# Phe65 and the Surfaces Around It: A Binder Design Notebook

Phe65 was the most distinctive residue of this site: a large aromatic side chain held on a loop of the target, between helices, where a binder could reach it from several sides. The target was a hemerythrin-like domain-containing protein from a Deltaproteobacteria bacterium. Around Phe65 lay a mixed surface. Trp72, Ile75 and Leu78 offered greasy contacts on one side, Leu54 and Met58 offered more on another, and acidic residues (Glu39, Asp51, Glu55, Asp79 and Glu83) ringed the area.

Target sequence: MTSFDALESAHRDIVPRLQMLCDAVRDAGEKDQLVFFDEIRVRIEKAHSVDELLEPFMALSTSAFRGFAMNWESIAILDEVLETSSHISEILARGEETVH

The binder was a minibinder of 84 residues. Its first helix ran along much of the site, a short strand and loop lay near the target's Asp51, Glu55 and Ala59, and its second helix reached Phe65 and Met58.

Starting design: SEEEKKKAIKKLKEKQIDLYEPLIKYFEKELADGNEKKTYGLSDMKIPDIPGVDKEDGEYKLAELIEVLKKVLKKAKEYVAKLN

Predicted complex (target, then binder):
Amino acid sequence: MTSFDALESAHRDIVPRLQMLCDAVRDAGEKDQLVFFDEIRVRIEKAHSVDELLEPFMALSTSAFRGFAMNWESIAILDEVLETSSHISEILARGEETVH
Amino acid sequence: SEEEKKKAIKKLKEKQIDLYEPLIKYFEKELADGNEKKTYGLSDMKIPDIPGVDKEDGEYKLAELIEVLKKVLKKAKEYVAKLN
Repeated sequence: MTSFDALESAHRDIVPRLQMLCDAVRDAGEKDQLVFFDEIRVRIEKAHSVDELLEPFMALSTSAFRGFAMNWESIAILDEVLETSSHISEILARGEETVH
Repeated sequence: SEEEKKKAIKKLKEKQIDLYEPLIKYFEKELADGNEKKTYGLSDMKIPDIPGVDKEDGEYKLAELIEVLKKVLKKAKEYVAKLN
């Protein structure tokens, strides 16, 4: 059982965590952070292929360089998002994903 | 504390650098497979302005994208290496 569905994993594991991050930054009143992460969440949620994941995954890789003043809750959730995204990206890079 | 938060932010930046490498490898694999006509937008990737990296917004073909991302990664590694 070595097959891997990157799109399914992104929808199942990343989208809900990005929703949690969006909720956390919204509750903190951080409107710029909310816009940034919500756009990424929507792009991943609407993706219908691995190719459509690449741009939002790159966007996640840039988030810490944007100068956001993040609270601890948001940092912790983003850490989980990045860990999961890195796992998926490494599988994609090795070519171990299953295509239909 | 602010010092603990600084360390947590540095750790996040290191994880983001880790994410760049497999994505670039994926793009290189796509180029080798003959998918060179695909284009991607740097604004859609939200690539930040990094000192010393000259880039323009717009659609990039895969080979051009790979070159830009490698420059971004190199400068990001240099930037993170200088953090406390």

All structures and binding effects described here were calculated by computer; none was measured in a laboratory. Each step tried one or two edits on the running best, which at first was the starting design. An edit was carried forward only if its step ranked better.

## The acidic edge, the Glu39 loop and the Leu78 face

Step 1 placed proline in place of Lys15, in the middle of the binder's first helix. Lys15 had lain against the target's Asp79 and Leu82 and formed salt bridges with Asp79 and Glu83.

The edit was predicted to weaken binding greatly, and the running best stayed as it was. No contacts could be assigned to Pro15 with any confidence. A likely reason is that proline disrupts helices and also brings no charge to meet the two acids.

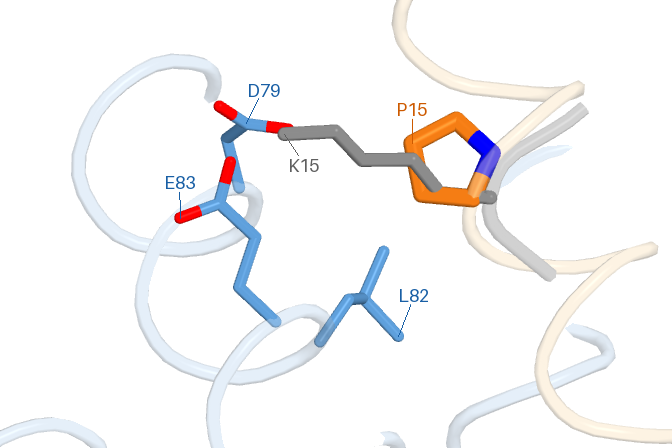
Proline in place of the binder's Lys15 (old side chain gray, new one orange), with the target's Asp79, Leu82 and Glu83 in blue. Only one of the repeated predictions is pictured each time, with dashes for its possible hydrogen bonds; the text goes by what most predictions agree on, which may be fewer bonds.

Step 2 combined leucine in place of Tyr26, on the first helix, with leucine in place of Lys46, in the loop. Tyr26 had touched the target's Leu54 and Leu92. Lys46 had touched Phe36, Ile40 and Ala59, formed a salt bridge with Glu39, and made a backbone hydrogen bond to Thr62.

The pair was predicted to be neutral, so neither edit was kept. Leu26 held both old contacts and added Ala93. Leu46 moved to Glu55 and Met58, giving up the salt bridge. Its new greasy contact with Met58 may have offset part of that loss, though the step cannot separate the two edits.

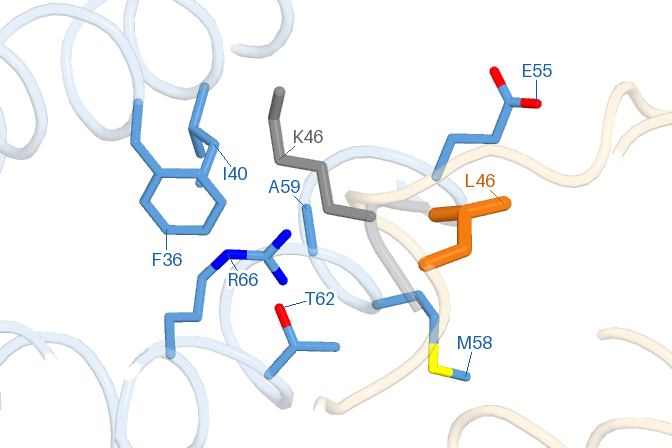
Leucine in place of the binder's Lys46, with the target's Phe36, Ile40, Glu55, Met58, Ala59, Thr62 and Arg66.

Step 3 combined valine in place of Leu12, on the first helix, with isoleucine in place of Met45, in the loop. Leu12 had rested against the target's Ile75, Leu78 and Asp79. Met45 had touched Glu55 and Met58 and paired backbone to backbone with Ala59.

The modelled interface deteriorated, and both edits were dropped. Val12 kept only Leu78, and Ile45 kept only Met58, without the Ala59 pairing. Elsewhere, the binder's Tyr40 lost its hydrogen bond to Asp51. The smaller valine probably covered less of the greasy face, but the blame cannot be divided between the edits.

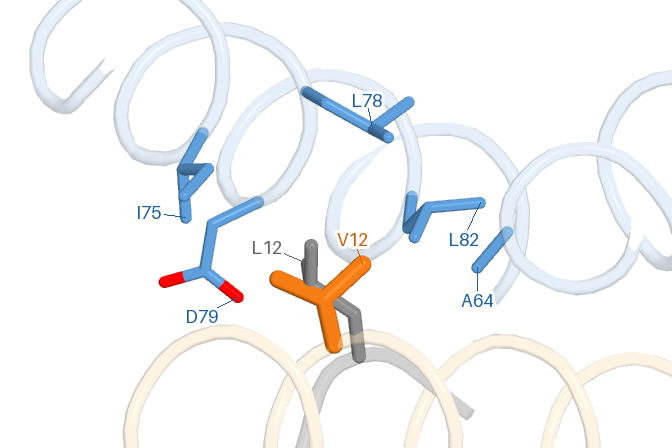
Valine in place of the binder's Leu12, with the target's Ala64, Ile75, Leu78, Asp79 and Leu82.

## Met58, Ser61 and Trp72

Step 4 placed aspartate in place of Tyr20, on the first helix. Tyr20 had lain over the target's Met58, Ser61 and Thr62.

The design ranked about level with the running best, and the edit was not carried forward. Asp20 made a hydrogen bond to Ser61 but no longer touched Met58 or Thr62. A polar contact seems to have made up for the lost greasy one.

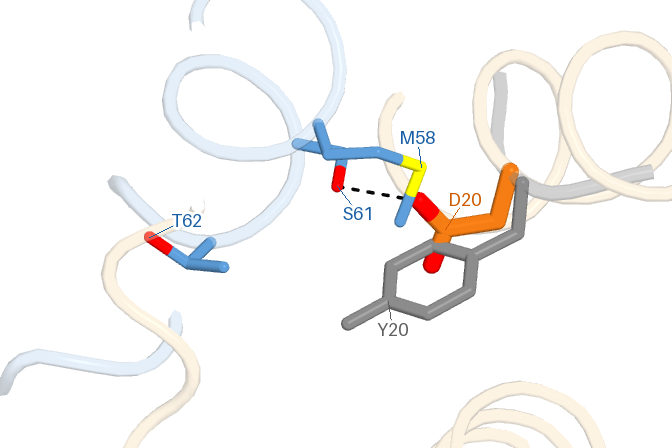
Aspartate in place of the binder's Tyr20, with the target's Met58, Ser61 and Thr62.

Step 5 placed tyrosine in place of Leu69, on the second helix. Leu69 had a single partner on the target, Met58.

The edit was predicted to be neutral and was left out. Tyr69 still met Met58, and the binder's Phe27 now reached it too, while the binder's Asp44 lost its salt bridge with the target's Arg43. Met58 is probably able to accept either a branched or an aromatic neighbor here.

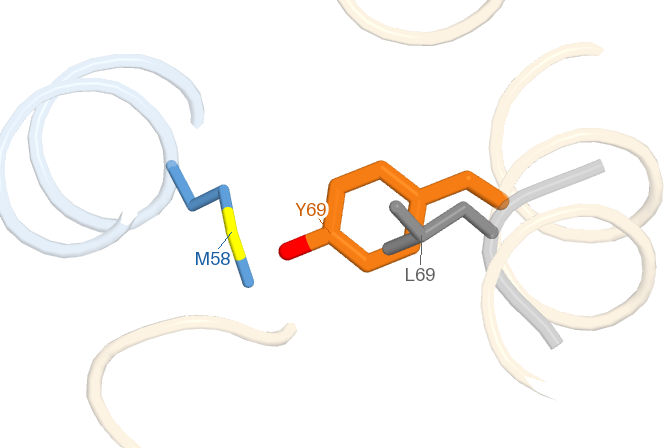
Tyrosine in place of the binder's Leu69, with the target's Met58.

Step 6 placed aspartate in place of Glu4, near the start of the first helix. Glu4 had rested against the target's Trp72.

Predicted binding was essentially unchanged, and Glu4 stayed. Asp4 kept the contact with Trp72. The edit preserved the negative charge and shortened the side chain only slightly, which probably explains the small effect.

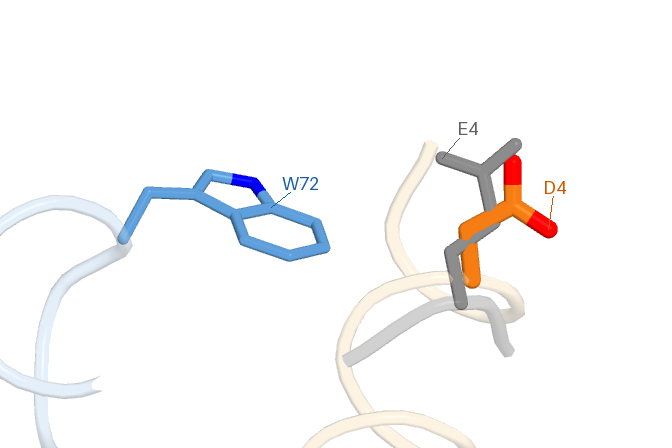
Aspartate in place of the binder's Glu4, with the target's Trp72.

## Leu54, Glu55 and the binder's strand

Step 7 combined histidine in place of Phe27, on the first helix, with isoleucine in place of Met45, in the loop. Phe27 had touched the target's Leu54. Met45 had touched Glu55 and Met58 and paired through its backbone with Ala59.

The pair was predicted to impair binding, and neither edit was retained. His27 still touched Leu54, and Ile45 still touched Glu55 and Met58, but the backbone pairing with Ala59 was gone. The binder's Tyr40 also lost its contacts with Asp51 and Leu54. Histidine is more polar than phenylalanine and probably suits Leu54 less well, though this step does not isolate it.

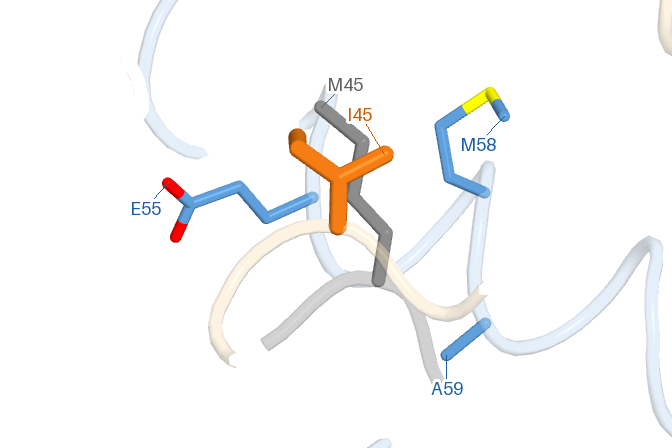
Isoleucine in place of the binder's Met45, with the target's Glu55, Met58 and Ala59.

Step 8 placed phenylalanine in place of Tyr26, on the first helix. Tyr26 had touched the target's Leu54 and Leu92.

The design ranked worse, so Tyr26 remained. Phe26 touched the same two residues, and the only loss elsewhere was a contact between the binder's Lys15 and the target's Asp79. These contacts do not explain the result well, particularly since leucine at this position had been part of a neutral pair.

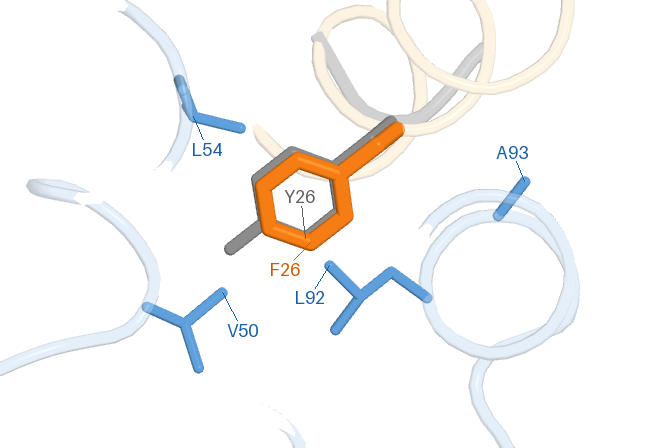
Phenylalanine in place of the binder's Tyr26, with the target's Val50, Leu54, Leu92 and Ala93.

Step 9 combined arginine in place of Lys15 with leucine in place of Tyr20, both on the first helix. Lys15 had touched the target's Asp79 and Leu82, with salt bridges to Asp79 and Glu83. Tyr20 had touched Met58, Ser61 and Thr62.

The two edits together were predicted to be neutral, and the running best was unchanged. Arg15 touched Asp79, Leu82 and Glu83 and kept the salt bridge with Asp79, while Leu20 kept only Met58. Arginine's positive charge probably let it stand in for lysine beside the acids.

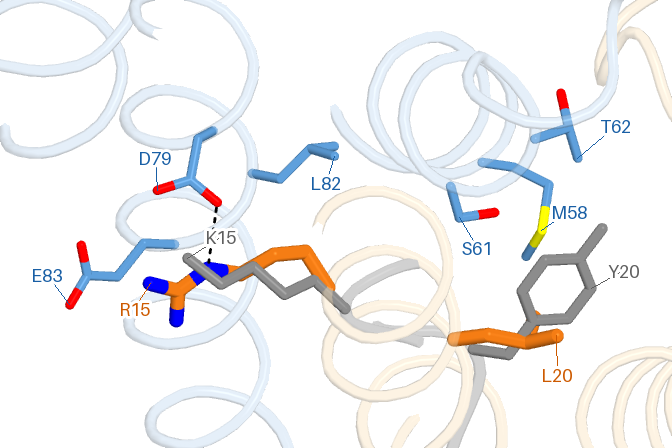
Arginine in place of the binder's Lys15 and leucine in place of its Tyr20, with the target's Met58, Ser61, Thr62, Asp79, Leu82 and Glu83.

Step 10 placed serine in place of Gly41, on the strand. Gly41 had made a backbone hydrogen bond to the target's Glu55.

This edit made no clear difference to predicted binding and was not adopted. Ser41 made the same bond. Because the bond came from the binder's backbone, a small change of side chain probably left it undisturbed.

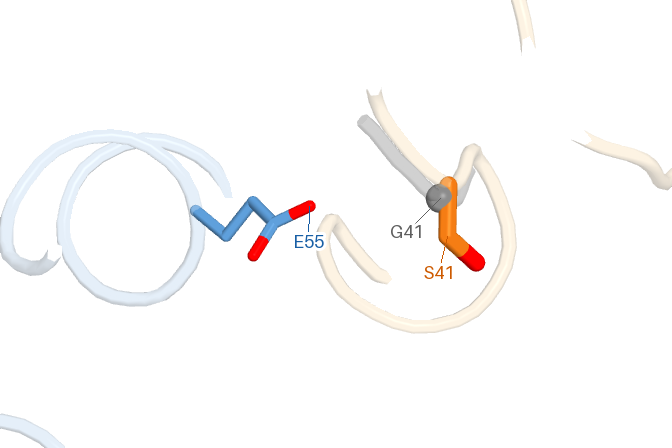
Serine in place of the binder's Gly41, with the target's Glu55.

## Arg43, Glu55 and the Phe65 contact

Step 11 combined asparagine in place of Asp44, in the loop, with tyrosine in place of Ala76, on the second helix. Asp44 had formed a salt bridge with the target's Arg43 but put its negative charge close to that of Glu55. Ala76 had made a small contact with Phe65.

The pair was predicted to strengthen binding greatly, and both edits were carried forward into a new running best. Asn44 still touched Arg43 and Glu55, now with a hydrogen bond to Glu55, and Tyr76 met Phe65 with an aromatic ring. Relief of the charge clash and a larger aromatic contact are both plausible causes, but the edits were never tested apart.

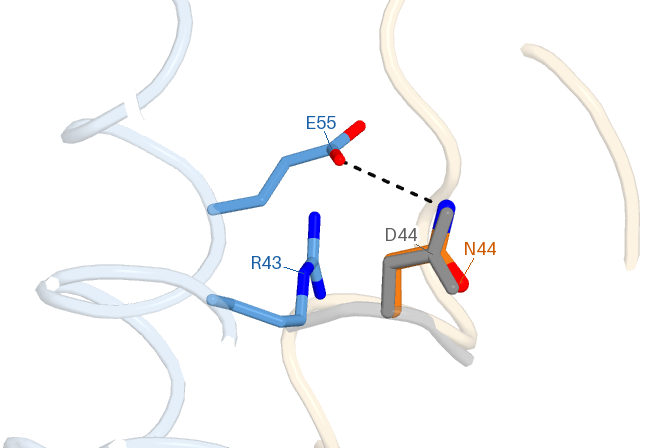
Asparagine in place of the binder's Asp44, with the target's Arg43 and Glu55.

Step 12 placed phenylalanine in place of Lys46, in the loop. In the running best, Lys46 touched the target's Phe36, Glu39 and Ala59, formed a salt bridge with Glu39, and made backbone hydrogen bonds to Thr62 and Arg66.

The modelled interface became worse, and Lys46 was kept. Phe46 touched the same three residues and held the backbone bond to Arg66, but lost the one to Thr62 and the salt bridge. The missing positive charge beside Glu39 may be the reason, although leucine here had been part of a neutral pair.

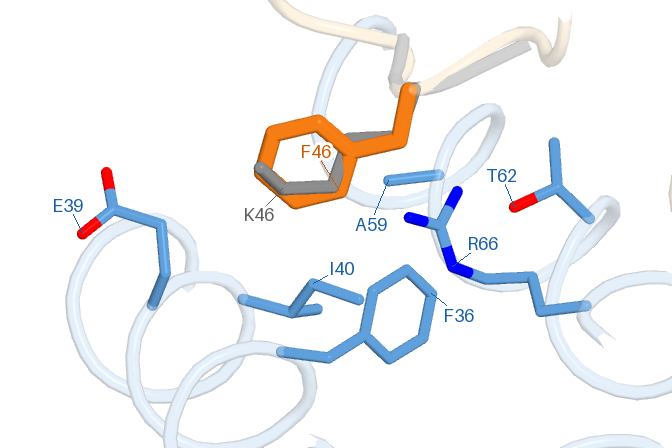
Phenylalanine in place of the binder's Lys46, with the target's Phe36, Glu39, Ile40, Ala59, Thr62 and Arg66.

## The Ser86 to Glu90 helix and Met58

Step 13 placed phenylalanine in place of Leu23, on the first helix. Leu23 had touched the target's Phe57, Met58 and Ser89.

The edit was predicted to be deleterious and was rejected. Phe23 kept all three contacts and added Leu54, yet the binder's Phe27 lost its contact with Met58. The bulkier ring may have crowded its neighbor.

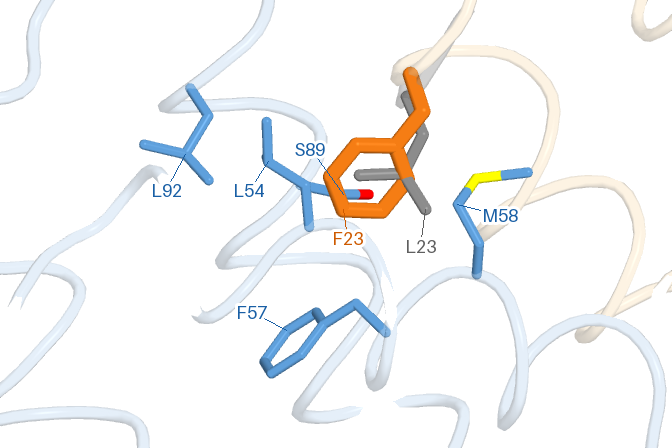
Phenylalanine in place of the binder's Leu23, with the target's Leu54, Phe57, Met58, Ser89 and Leu92.

Step 14 placed asparagine in place of Pro22, on the first helix. Pro22 had touched the target's Ser89 and Glu90.

The design ranked about the same, and Pro22 stayed. Asn22 kept both contacts and added a hydrogen bond to Ser89. Meanwhile the binder's Gln16 lost contacts with Thr62 and Phe65, and its Leu19 lost Ser86. The polar gain was probably offset by these losses.

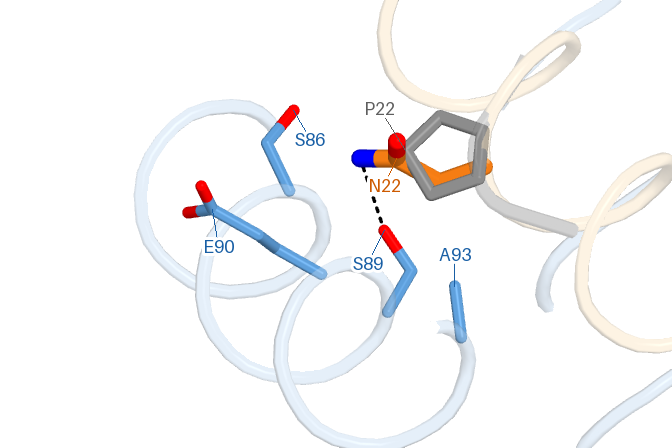
Asparagine in place of the binder's Pro22, with the target's Ser86, Ser89, Glu90 and Ala93.

Step 15 placed methionine in place of Tyr20, on the first helix. In the running best, Tyr20 touched the target's Met58 and Ser61.

The edit was predicted to improve binding, and methionine was carried forward. Met20 touched the same two residues. Elsewhere, the binder's Asp18 gained a backbone hydrogen bond to Ser86, and its Lys46 regained Ile40. A flexible, greasy side chain probably suits Met58 well while still reaching Ser61.

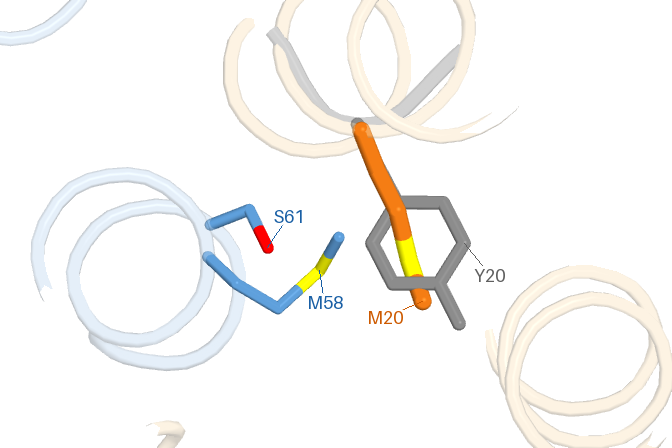
Methionine in place of the binder's Tyr20, with the target's Met58 and Ser61.

Step 16 tested asparagine in place of Pro22 again, now alongside Met20. Pro22 still touched the target's Ser89 and Glu90.

The edit again proved neutral in the prediction, and proline was retained. Asn22 kept both contacts and bonded to Ser89 and to the backbone of Ser86. The binder's Asp18, however, lost its own backbone bond to Ser86. One polar contact may simply have replaced another.

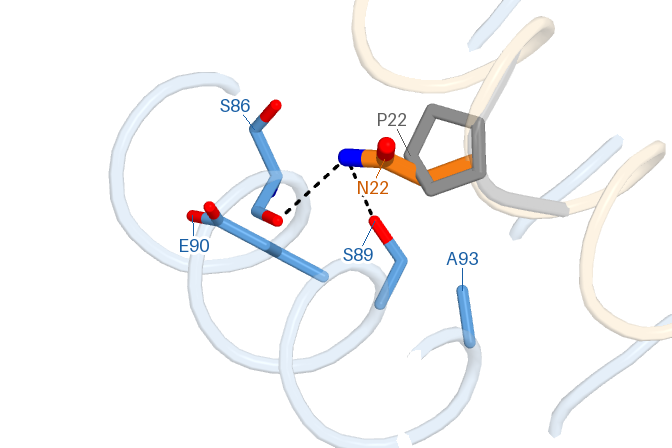
Asparagine in place of the binder's Pro22, with the target's Ser86, Ser89, Glu90 and Ala93.

## The acidic edge and the Ser61 to Phe65 segment

Step 17 combined phenylalanine in place of Lys15, on the first helix, with isoleucine in place of Tyr40, on the strand. Lys15 had touched the target's Asp79 and Leu82 and bridged Asp79 and Glu83. Tyr40 had touched Asp51, Leu54 and Glu55, with a hydrogen bond to Asp51.

The pair ranked far worse, and the running best stood. Phe15 still touched Asp79 and Leu82 but formed no salt bridge, and Ile40 kept only Glu55. Both edits replaced polar partners of acidic residues with greasy side chains, a likely cause, but their shares are unknown.

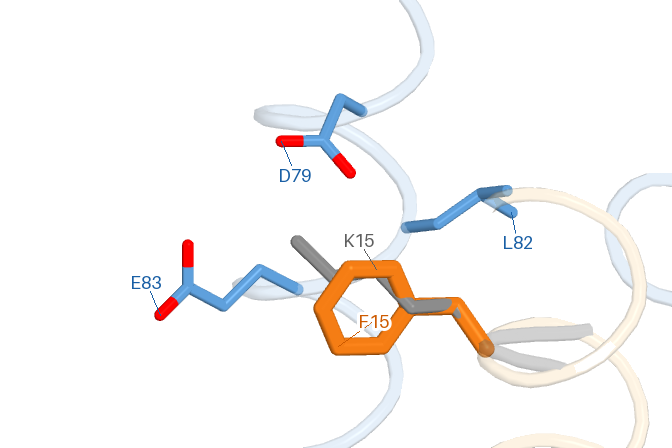
Phenylalanine in place of the binder's Lys15, with the target's Asp79, Leu82 and Glu83.

Step 18 placed leucine in place of Gln16, on the first helix. Gln16 had touched the target's Ser61, Thr62, Ser63, Ala64, Phe65 and Leu82. Its side chain had also made hydrogen bonds to Ser63 and to the backbone of Leu60, Ser63 and Ala64.

The edit was predicted to weaken binding, and Gln16 was kept. Leu16 still touched Ser61, Ala64, Phe65 and Leu82, but every one of the hydrogen bonds was gone. Leucine is similar in size but cannot form them, which is the likely reason.

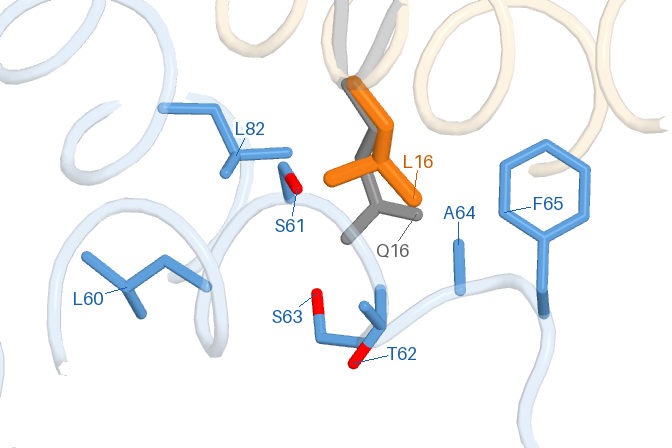
Leucine in place of the binder's Gln16, with the target's Leu60, Ser61, Thr62, Ser63, Ala64, Phe65 and Leu82.

Step 19 placed asparagine in place of the same Gln16, with the same contacts and hydrogen bonds at stake.

The design ranked better, and asparagine was carried forward. Asn16 touched Ser61, Thr62, Ala64 and Phe65, and bonded to Ser63 and to the backbone of Thr62, Ser63 and Ala64. It gave up Leu82 and the backbone of Leu60. The shorter side chain kept its amide group, so it could probably still satisfy this polar segment.

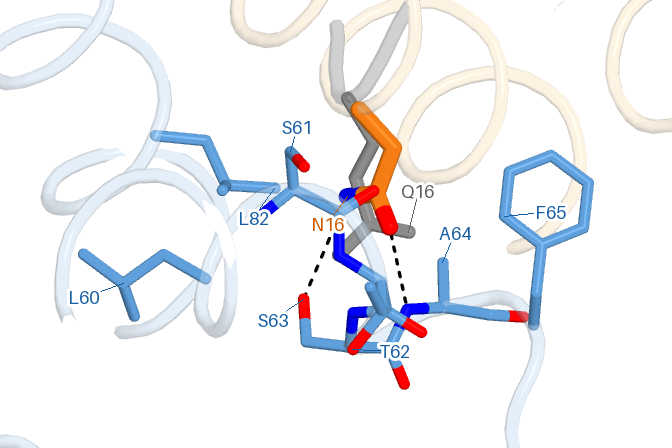
Asparagine in place of the binder's Gln16, with the target's Leu60, Ser61, Thr62, Ser63, Ala64, Phe65 and Leu82.

The overall best was therefore the design carrying Asn16, Met20, Asn44 and Tyr76. It was predicted to bind far better than the starting design.

Final design: SEEEKKKAIKKLKEKNIDLMEPLIKYFEKELADGNEKKTYGLSNMKIPDIPGVDKEDGEYKLAELIEVLKKVLKKYKEYVAKLN

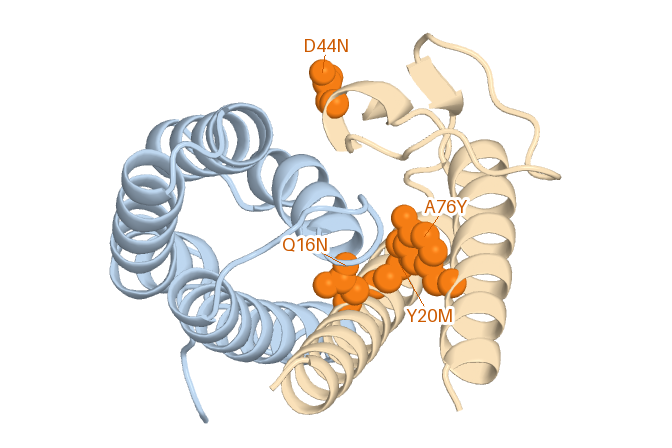
The whole final complex, with the target in pale blue, the binder in pale orange, and the side chains that differ from the start as orange spheres.

## What this target wants from a binder

The predictions favored a positive charge at binder position 15, facing the target's Asp79 and Glu83. Proline alone ranked far worse, phenylalanine did so within a pair, and arginine was tolerated within a pair. Lysine at position 46, beside Glu39, was also favored over phenylalanine, though a pair containing leucine was neutral.

Position 16 called for a side chain that can form hydrogen bonds with the Ser61 to Phe65 segment. Asparagine ranked above glutamine, and leucine below it. At position 20, near Met58 and Ser61, methionine was favored. Aspartate was neutral against tyrosine, as was leucine within a pair.

Near Glu55 and Phe65, the combination of asparagine at 44 and tyrosine at 76 was strongly favored. A neutral polar group beside Glu55 and an aromatic one against Phe65 both make sense, but their separate worth is unknown.

Leucine at 23 was favored over phenylalanine, and tyrosine at 26 over phenylalanine, the latter for no clear reason. Methionine at 45 looks worth keeping: both pairs with isoleucine there ranked worse, and both lost the backbone pairing with Ala59. Positions 4, 22, 41 and 69 tolerated the single edits tried.

The main things to avoid, as far as these predictions go, are proline within the first helix at position 15, greasy side chains that leave the target's acids or the Ser61 to Phe65 segment without polar partners, and extra bulk at position 23.